Side-chain changes in a nanobody against a carboxypeptidase regulatory-like domain

A surface that mixes oily side chains with charged ones poses a chemical problem: a binder must bury the former without stranding the latter away from water or an opposite charge. This site, formed by strands and loops of a carboxypeptidase regulatory-like domain-containing protein from Planctomycetota, presented such a mixture. All structures and binding effects here were computed, and none was measured.

Target sequence: MPLPLLFLTAVLGFVGCGGADRPPLGYVTGTVTMEGEPVDNLILFFKPDVGRAATAITDKKGYYRLEYTKGVAGTKLGDTTVLLEWPLGYTAPFAIPARYAGTTSQLKLEVVKGNNTFDIDLEPETEAEKKKAKSTIPLE

Starting nanobody: DVQLQASGGGSVQAGGSLRLSCVASQNIYGYLQFGWYRQVPGSQRERVALIRGDKAKYAGSVEGRFTISRDNAKNSIYLQMNNLKPEDSAVYYCRASMFNFYWGQGTQVTVSS

Residues are numbered sequentially along each chain, not by an antibody scheme. Each variant was made from, and compared with, the running best, initially the starting nanobody.

1. Binding-wise, the Leu32Trp/Gln33Arg/Leu50Arg variant was predicted to be severely impaired. In CDR1, Leu32 had rested on target Leu107 and Leu109, and Gln33 had hydrogen-bonded to the backbone of target Glu110, which CDR2's Leu50 only grazed. The larger replacements may have crowded this area, but no reliable complex emerged to show it.

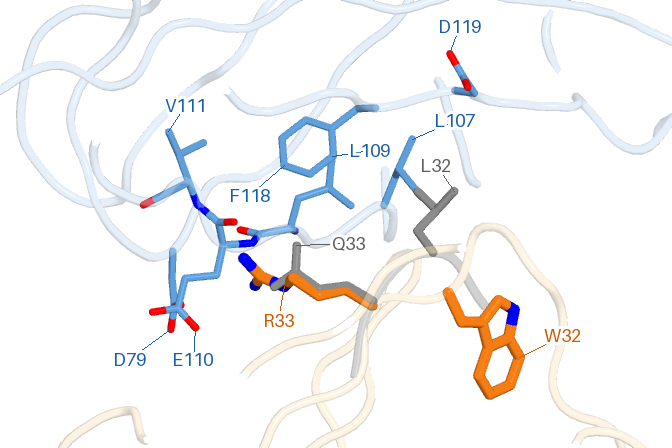
Gln33Arg and Leu32Trp laid onto the earlier pose near target Leu107, Leu109 and Glu110, with old side chains gray, new ones orange and target residues blue. Here and below, any dashes link polar atoms that lie close in one sampled model; some don't hold up in repeat predictions, and the text doesn't count them.

2. For Lys57His/Arg95Trp/Phe99Glu/Asn100Asp, predicted binding was far lower, with no dependable placement of the nanobody. In CDR3, Arg95 had formed salt bridges with target Asp79 and Glu110, Phe99 had lain against target Arg99, Tyr100 and Gln106, and Asn100 had paired backbones with that glutamine. CDR2's Lys57 had reached the backbone of target Lys113 and Asn115. Trading positive charges for negative ones plausibly suited the acidic residues poorly.

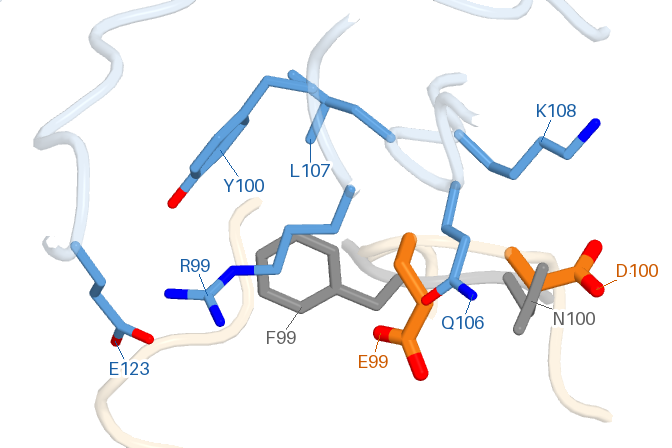
Phe99Glu and Asn100Asp laid onto the earlier pose near target Arg99, Tyr100 and Gln106.

3. The Leu32Tyr/Lys55Tyr/Phe101Tyr variant was expected to bind less tightly than the running best. Binder residue 32 left target Leu107 and Leu109 for Phe118. In CDR2, Tyr55 gained a hydrogen bond to the backbone of target Asn115, while CDR3's Tyr101 stayed on target Asp79 and Lys108 but swapped packing against Leu109 for a bond to its backbone. Binder Lys57 and Ser97 each lost a hydrogen bond, so the new bonds apparently did not repay the losses.

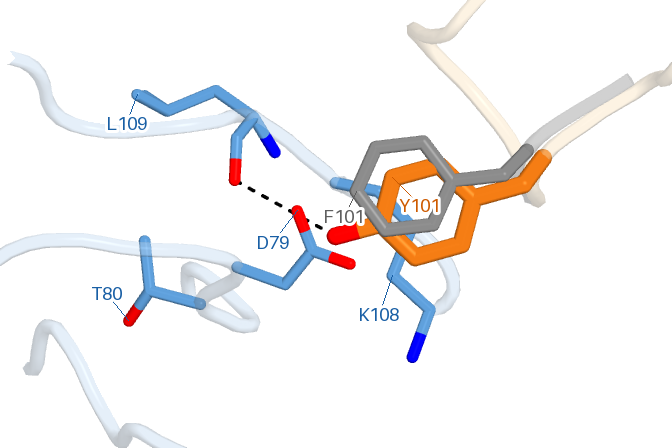
Phe101Tyr beside target Asp79, Lys108 and Leu109.

4. Under Arg95Thr/Asn100Asp, interaction with the target was predicted to be strongly disfavoured, and the binding geometry became uncertain. Threonine is too short and uncharged to replace arginine's bridges to target Asp79 and Glu110. Binder Asn100 had bonded through its backbone, which aspartate shares, making the lost arginine the likelier cause.

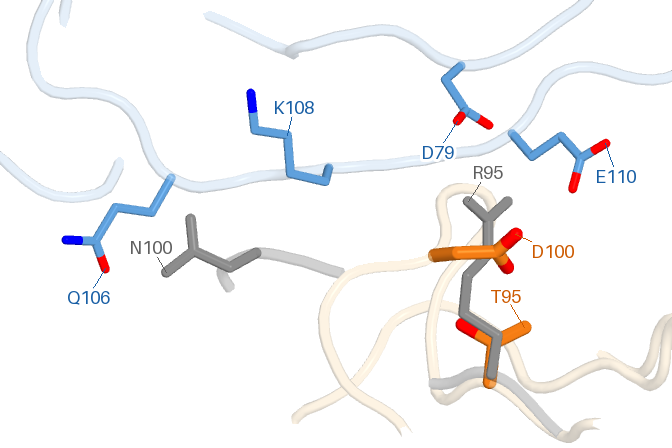
Arg95Thr and Asn100Asp laid onto the earlier pose near target Asp79, Gln106 and Glu110.

5. In binding terms, Gln33Asp/Arg95Gly was computed to be badly impaired, and it yielded no trustworthy complex. Glycine removed the positive partner of target Asp79 and Glu110, while aspartate put an acid where a neutral amide had contacted Glu110. Electrostatic repulsion was a reasonable suspect.

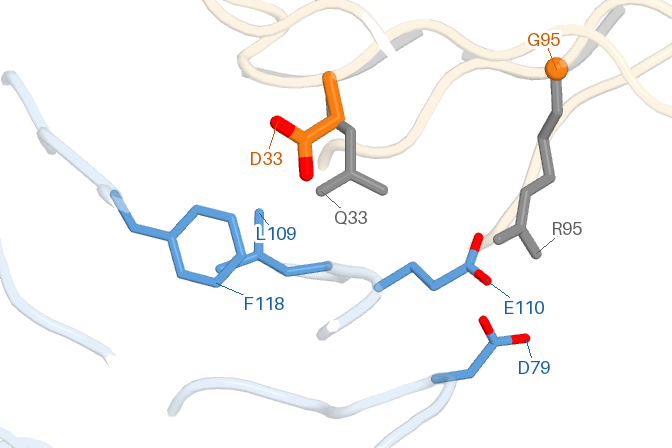
Gln33Asp and Arg95Gly laid onto the earlier pose near target Asp79 and Glu110.

6. For Arg52Lys/Arg95Pro/Asn100His, modelled binding was much lower, and no clear pose was found. CDR2's Arg52 had hydrogen-bonded to target Asn116 and leaned on Phe118. Lysine kept that residue's charge, but proline abolished the charge at binder position 95 and may also have strained the backbone. The effect of histidine, where Asn100 had met target Gln106, could not be separated.

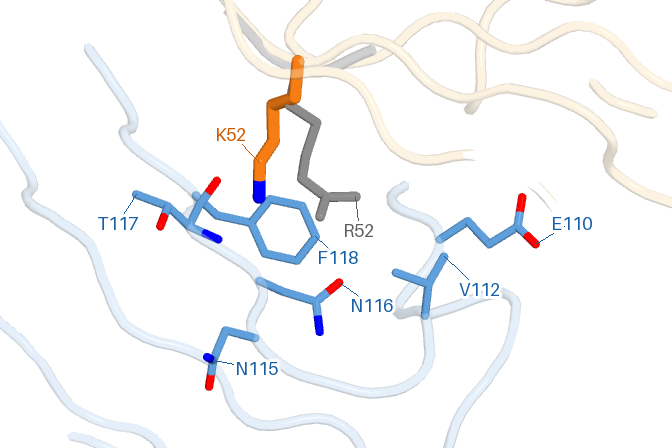
Arg52Lys laid onto the earlier pose near target Asn116 and Phe118.

7. The Leu32Phe/Lys55Gln/Phe101Ile variant was expected to bind far less tightly than the running best. Its placement was unreliable, although binder Arg95 remained. Lys55 had hardly reached target Thr117, whereas Leu32 and Phe101 had both packed against target Leu109. Their replacements were still hydrophobic, which suggested that shape mattered as well as oiliness.

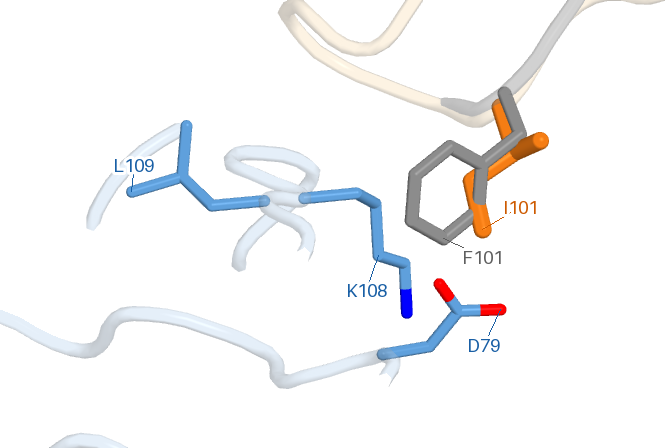
Phe101Ile with target Asp79, Lys108 and Leu109.

8. Under Gln33Glu/Arg52Phe/Phe99Asp, the predicted interaction was heavily disfavoured, leaving no credible complex. Glutamate introduced a like charge at the position facing target Glu110, and phenylalanine could not reproduce Arg52's hydrogen bond to target Asn116. Aspartate removed the ring that had covered target Arg99, Tyr100 and Gln106. The blame could not be apportioned.

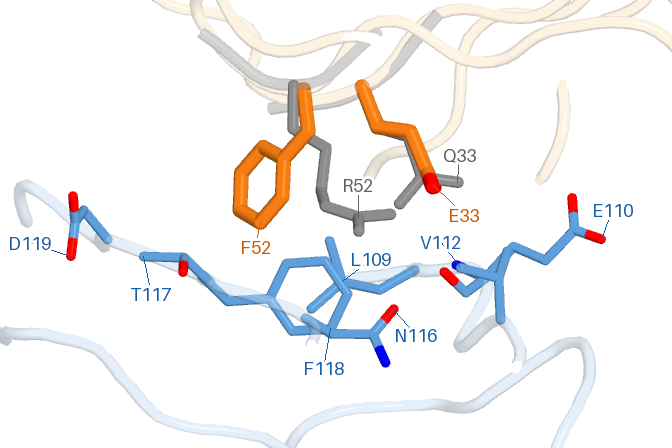
Arg52Phe and Gln33Glu laid onto the earlier pose near target Glu110, Asn116 and Phe118.

9. Binding-wise, Arg52Lys/Phe99Asp/Phe101Tyr was predicted to be greatly impaired, again without a settled pose. The changes at binder positions 52 and 101 were chemically conservative, and Tyr101 had been compatible with a defined complex in variant 3. Suspicion therefore fell on Asp99, which offered target Tyr100 little surface to pack against.

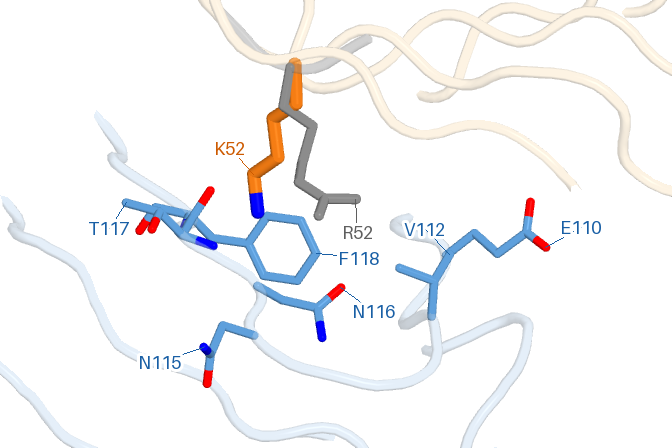
Arg52Lys laid onto the earlier pose beside target Asn116, Thr117 and Phe118.

10. For Gln33Lys/Lys57Ile/Arg95Tyr/Phe99Gln, computed binding was far lower, and the nanobody could not be placed with confidence. The variant gave up both Arg95's salt bridges and Phe99's ring, along with the lysine that had bonded to the backbone of target Lys113 and Asn115. A new lysine at the position facing target Glu110 did not rescue it.

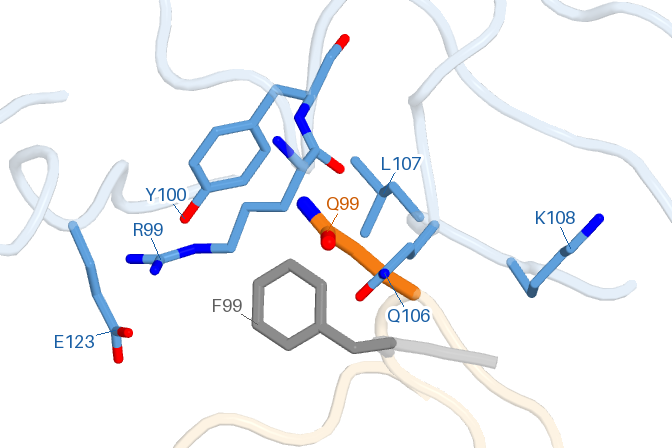
Phe99Gln laid onto the earlier pose near target Arg99, Tyr100 and Gln106.

11. The Leu32Arg/Arg52Phe/Ser97Thr/Met98Gly variant was expected to bind less tightly than the running best. Binder Arg32 abandoned target Leu107 and Leu109 and only brushed Asp121, while Thr97 lost serine's hydrogen bond to the backbone of target Lys108. These losses probably outweighed Phe52's packing on target Leu109, Thr117 and Phe118. Gly98 kept its backbone bond with target Lys108, which needed no side chain.

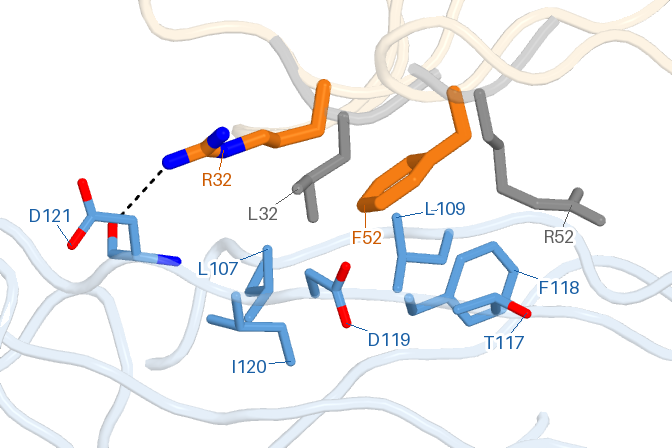
Arg52Phe and Leu32Arg among target Leu107, Leu109, Phe118 and Asp121.

12. Under Gly53Asn/Lys57Phe, interaction with the target was predicted to be favoured, and this variant became the running best. Both changes lay in CDR2. Phe57 kept lysine's packing on target Val112 but gave up its backbone hydrogen bonds, and Asn53 came just within reach of target Thr117 and Asp119. A ring may suit valine better than a flexible, charged chain does, though the contacts alone did not explain the gain.

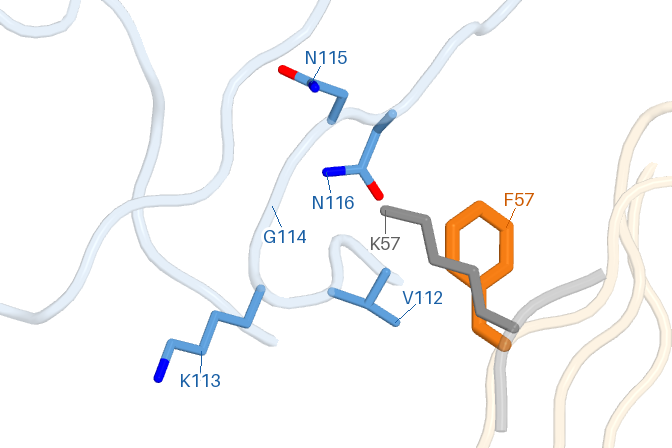
Lys57Phe beside target Val112, Lys113 and Asn115.

13. In binding terms, Gly30Lys/Gln33Asn/Phe34Leu was computed to be severely impaired. Within CDR1, Lys30 gained a salt bridge to target Glu123, but Asn33 only skimmed target Glu110, where glutamine had packed. Binder Leu50 also lost its packing on that glutamate. Binder residue 34 had no persistent target contact in either form, so any effect there was presumably through the nanobody's own structure.

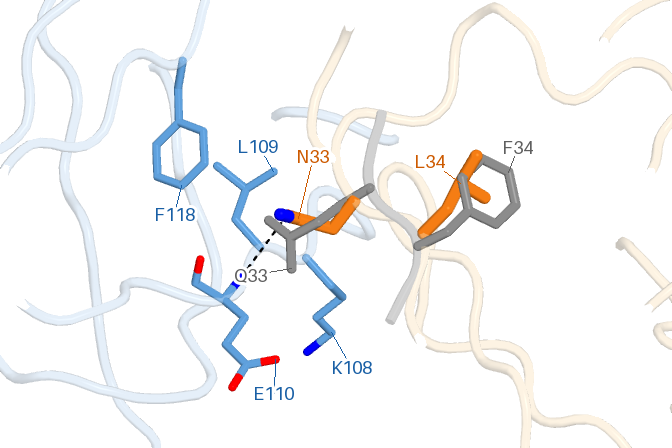
Gln33Asn and Phe34Leu near target Leu109, Glu110 and Phe118.

14. For Gly30Lys/Tyr31Phe/Met98Arg, predicted binding was higher, and all three changes were carried forward. CDR3's Arg98 gave up methionine's packing on target Leu107, kept the backbone bond with Lys108 and added a salt bridge to Glu123. That charge pair was the most visible explanation, though it was not tested alone. Binder Lys30 and Phe31 made no lasting target contact, while Gln33 gained packing on target Leu109.

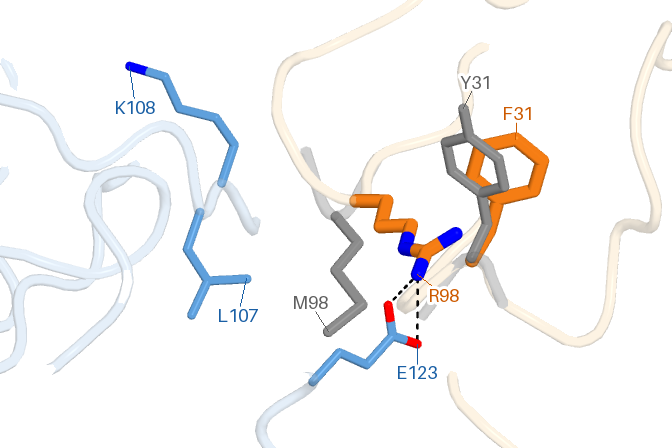
Met98Arg and Tyr31Phe with target Leu107, Lys108 and Glu123.

15. The Arg52Leu/Ser97Asp/Phe99His variant was expected to bind much less tightly than the running best, and it gave no convincing pose. Leucine could not maintain Arg52's hydrogen bonds to target Asn116 and the Glu110 backbone. Aspartate replaced the small hydroxyl bonded to the backbone of target Lys108. Histidine, though aromatic, is smaller and more polar than phenylalanine, and perhaps fitted poorly against target Tyr100 and Leu107.

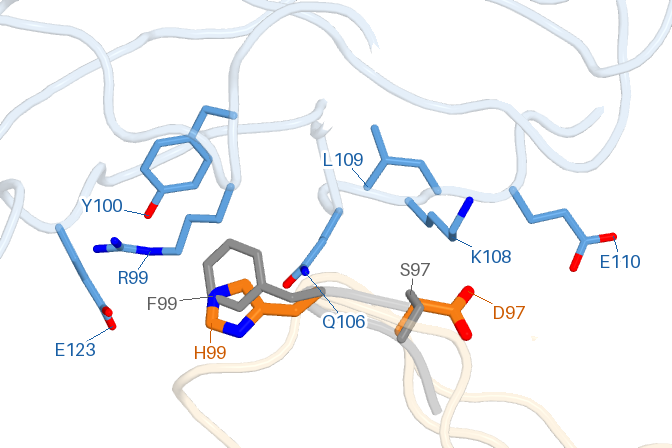
Phe99His and Ser97Asp with target Arg99, Tyr100, Gln106 and Lys108.

16. Under Tyr29Ser/Gln33Asn/Arg52Ile/Asn100Asp, the modelled interaction was favoured, giving a new running best. Ile52 exchanged arginine's hydrogen bonds for packing on target Phe118, a natural hydrophobic match. Asn33 kept its packing and bonded to the backbone of target Glu110, and binder Asn53 now hydrogen-bonded to target Asp119. Ser29 stayed clear of the target, Asp100 lost the backbone bond to target Gln106, and Leu50 slipped off Glu110. Asn33 and Asp100 had both appeared in poorer variants, a warning against judging a change by its companions. With Lys30 also retained, Phe34Leu became the main suspect in variant 13.

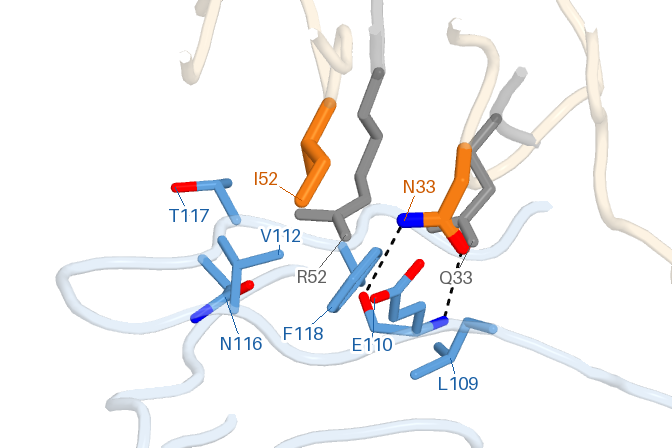
Arg52Ile and Gln33Asn near target Leu109, Glu110 and Phe118.

17. Binding-wise, Leu50Glu/Asp100Ser/Phe101Pro was predicted to be impaired. The nanobody took a different pose, with Glu50 against target Leu88 and neither Ser100 nor Pro101 in sustained contact. Losing the ring that had rested on target Asp79, Lys108 and Leu109 may have unseated it, as might an acid at a position formerly near target Glu110.

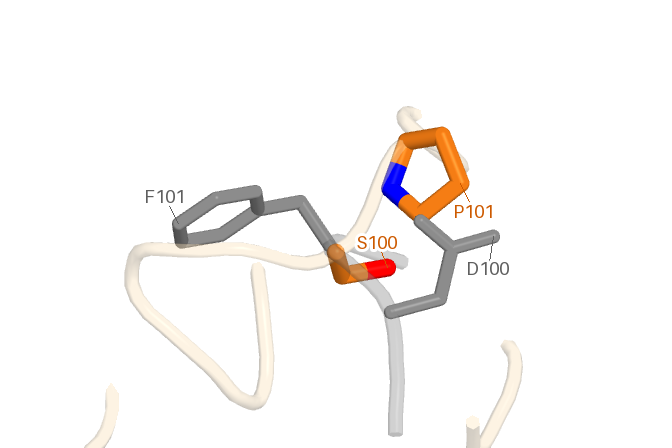
Phe101Pro and Asp100Ser, with the earlier binder laid onto the variant's pose and no target residue near enough to draw.

18. For Asn33Glu/Lys55Arg/Phe57Leu/Ser97Met, computed binding was far lower. Binder Glu33 kept the backbone bond to target Glu110 but brought the two negative charges close together. Leu57 scarcely reached target Val112, Met97 lost the bond to the backbone of target Lys108, and binder Leu32 came away from target Leu109 and Phe118. Arg55's new bond to the backbone of target Asn115 evidently did not compensate.

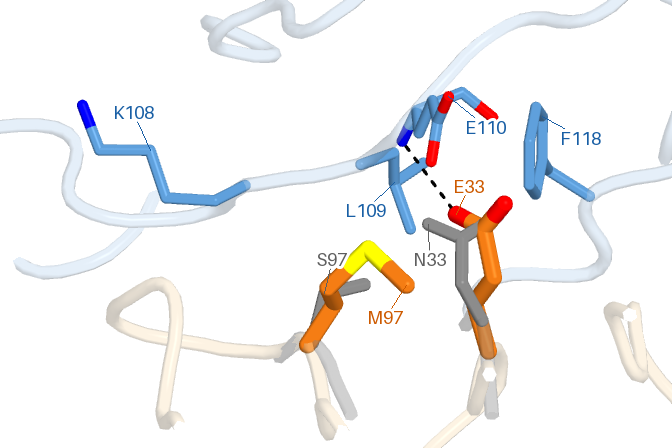
Asn33Glu and Ser97Met near target Lys108, Leu109, Glu110 and Phe118.

The best design overall was variant 16, which included the changes from variants 12 and 14. It was predicted to bind far better than the starting nanobody, with a confidently modelled interface.

Final nanobody: DVQLQASGGGSVQAGGSLRLSCVASQNISKFLNFGWYRQVPGSQRERVALIINDKAFYAGSVEGRFTISRDNAKNSIYLQMNNLKPEDSAVYYCRASRFDFYWGQGTQVTVSS

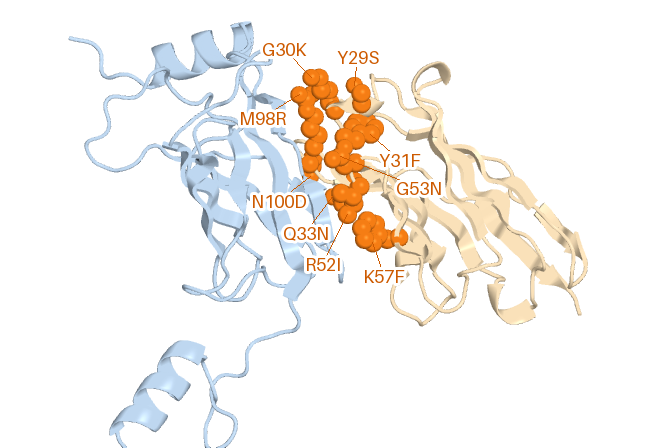
The whole final complex, with the target pale blue, the binder pale orange and side chains that differ from the start as orange spheres.

The predictions favoured positive partners for this target's acids. Binder Arg95 bridged target Asp79 and Glu110, with framework Arg47 and Tyr37 also engaging Glu110. In the final complex, binder Arg98 paired with target Glu123 and Lys30 with Asp121.

They also favoured well-fitted hydrophobic side chains: binder Leu32 on target Leu107, Leu109 and Phe118; Ile52 on Phe118; Phe57 on Val112; Phe99 against the loop residues Arg99, Tyr100, Gln106 and Leu107; and Phe101 over Asp79, Lys108 and Leu109. Small, neutral polar residues supplied hydrogen bonds, with binder Asn33 and Ser97 addressing the target's backbone and Asn53 its Asp119.

Since changes always came in groups, the cautions remain inferences. The predictions argued against removing binder Arg95 or Phe99, reshaping Leu32 or Phe101, enlarging Ser97, or placing an acid at binder position 33, next to target Glu110.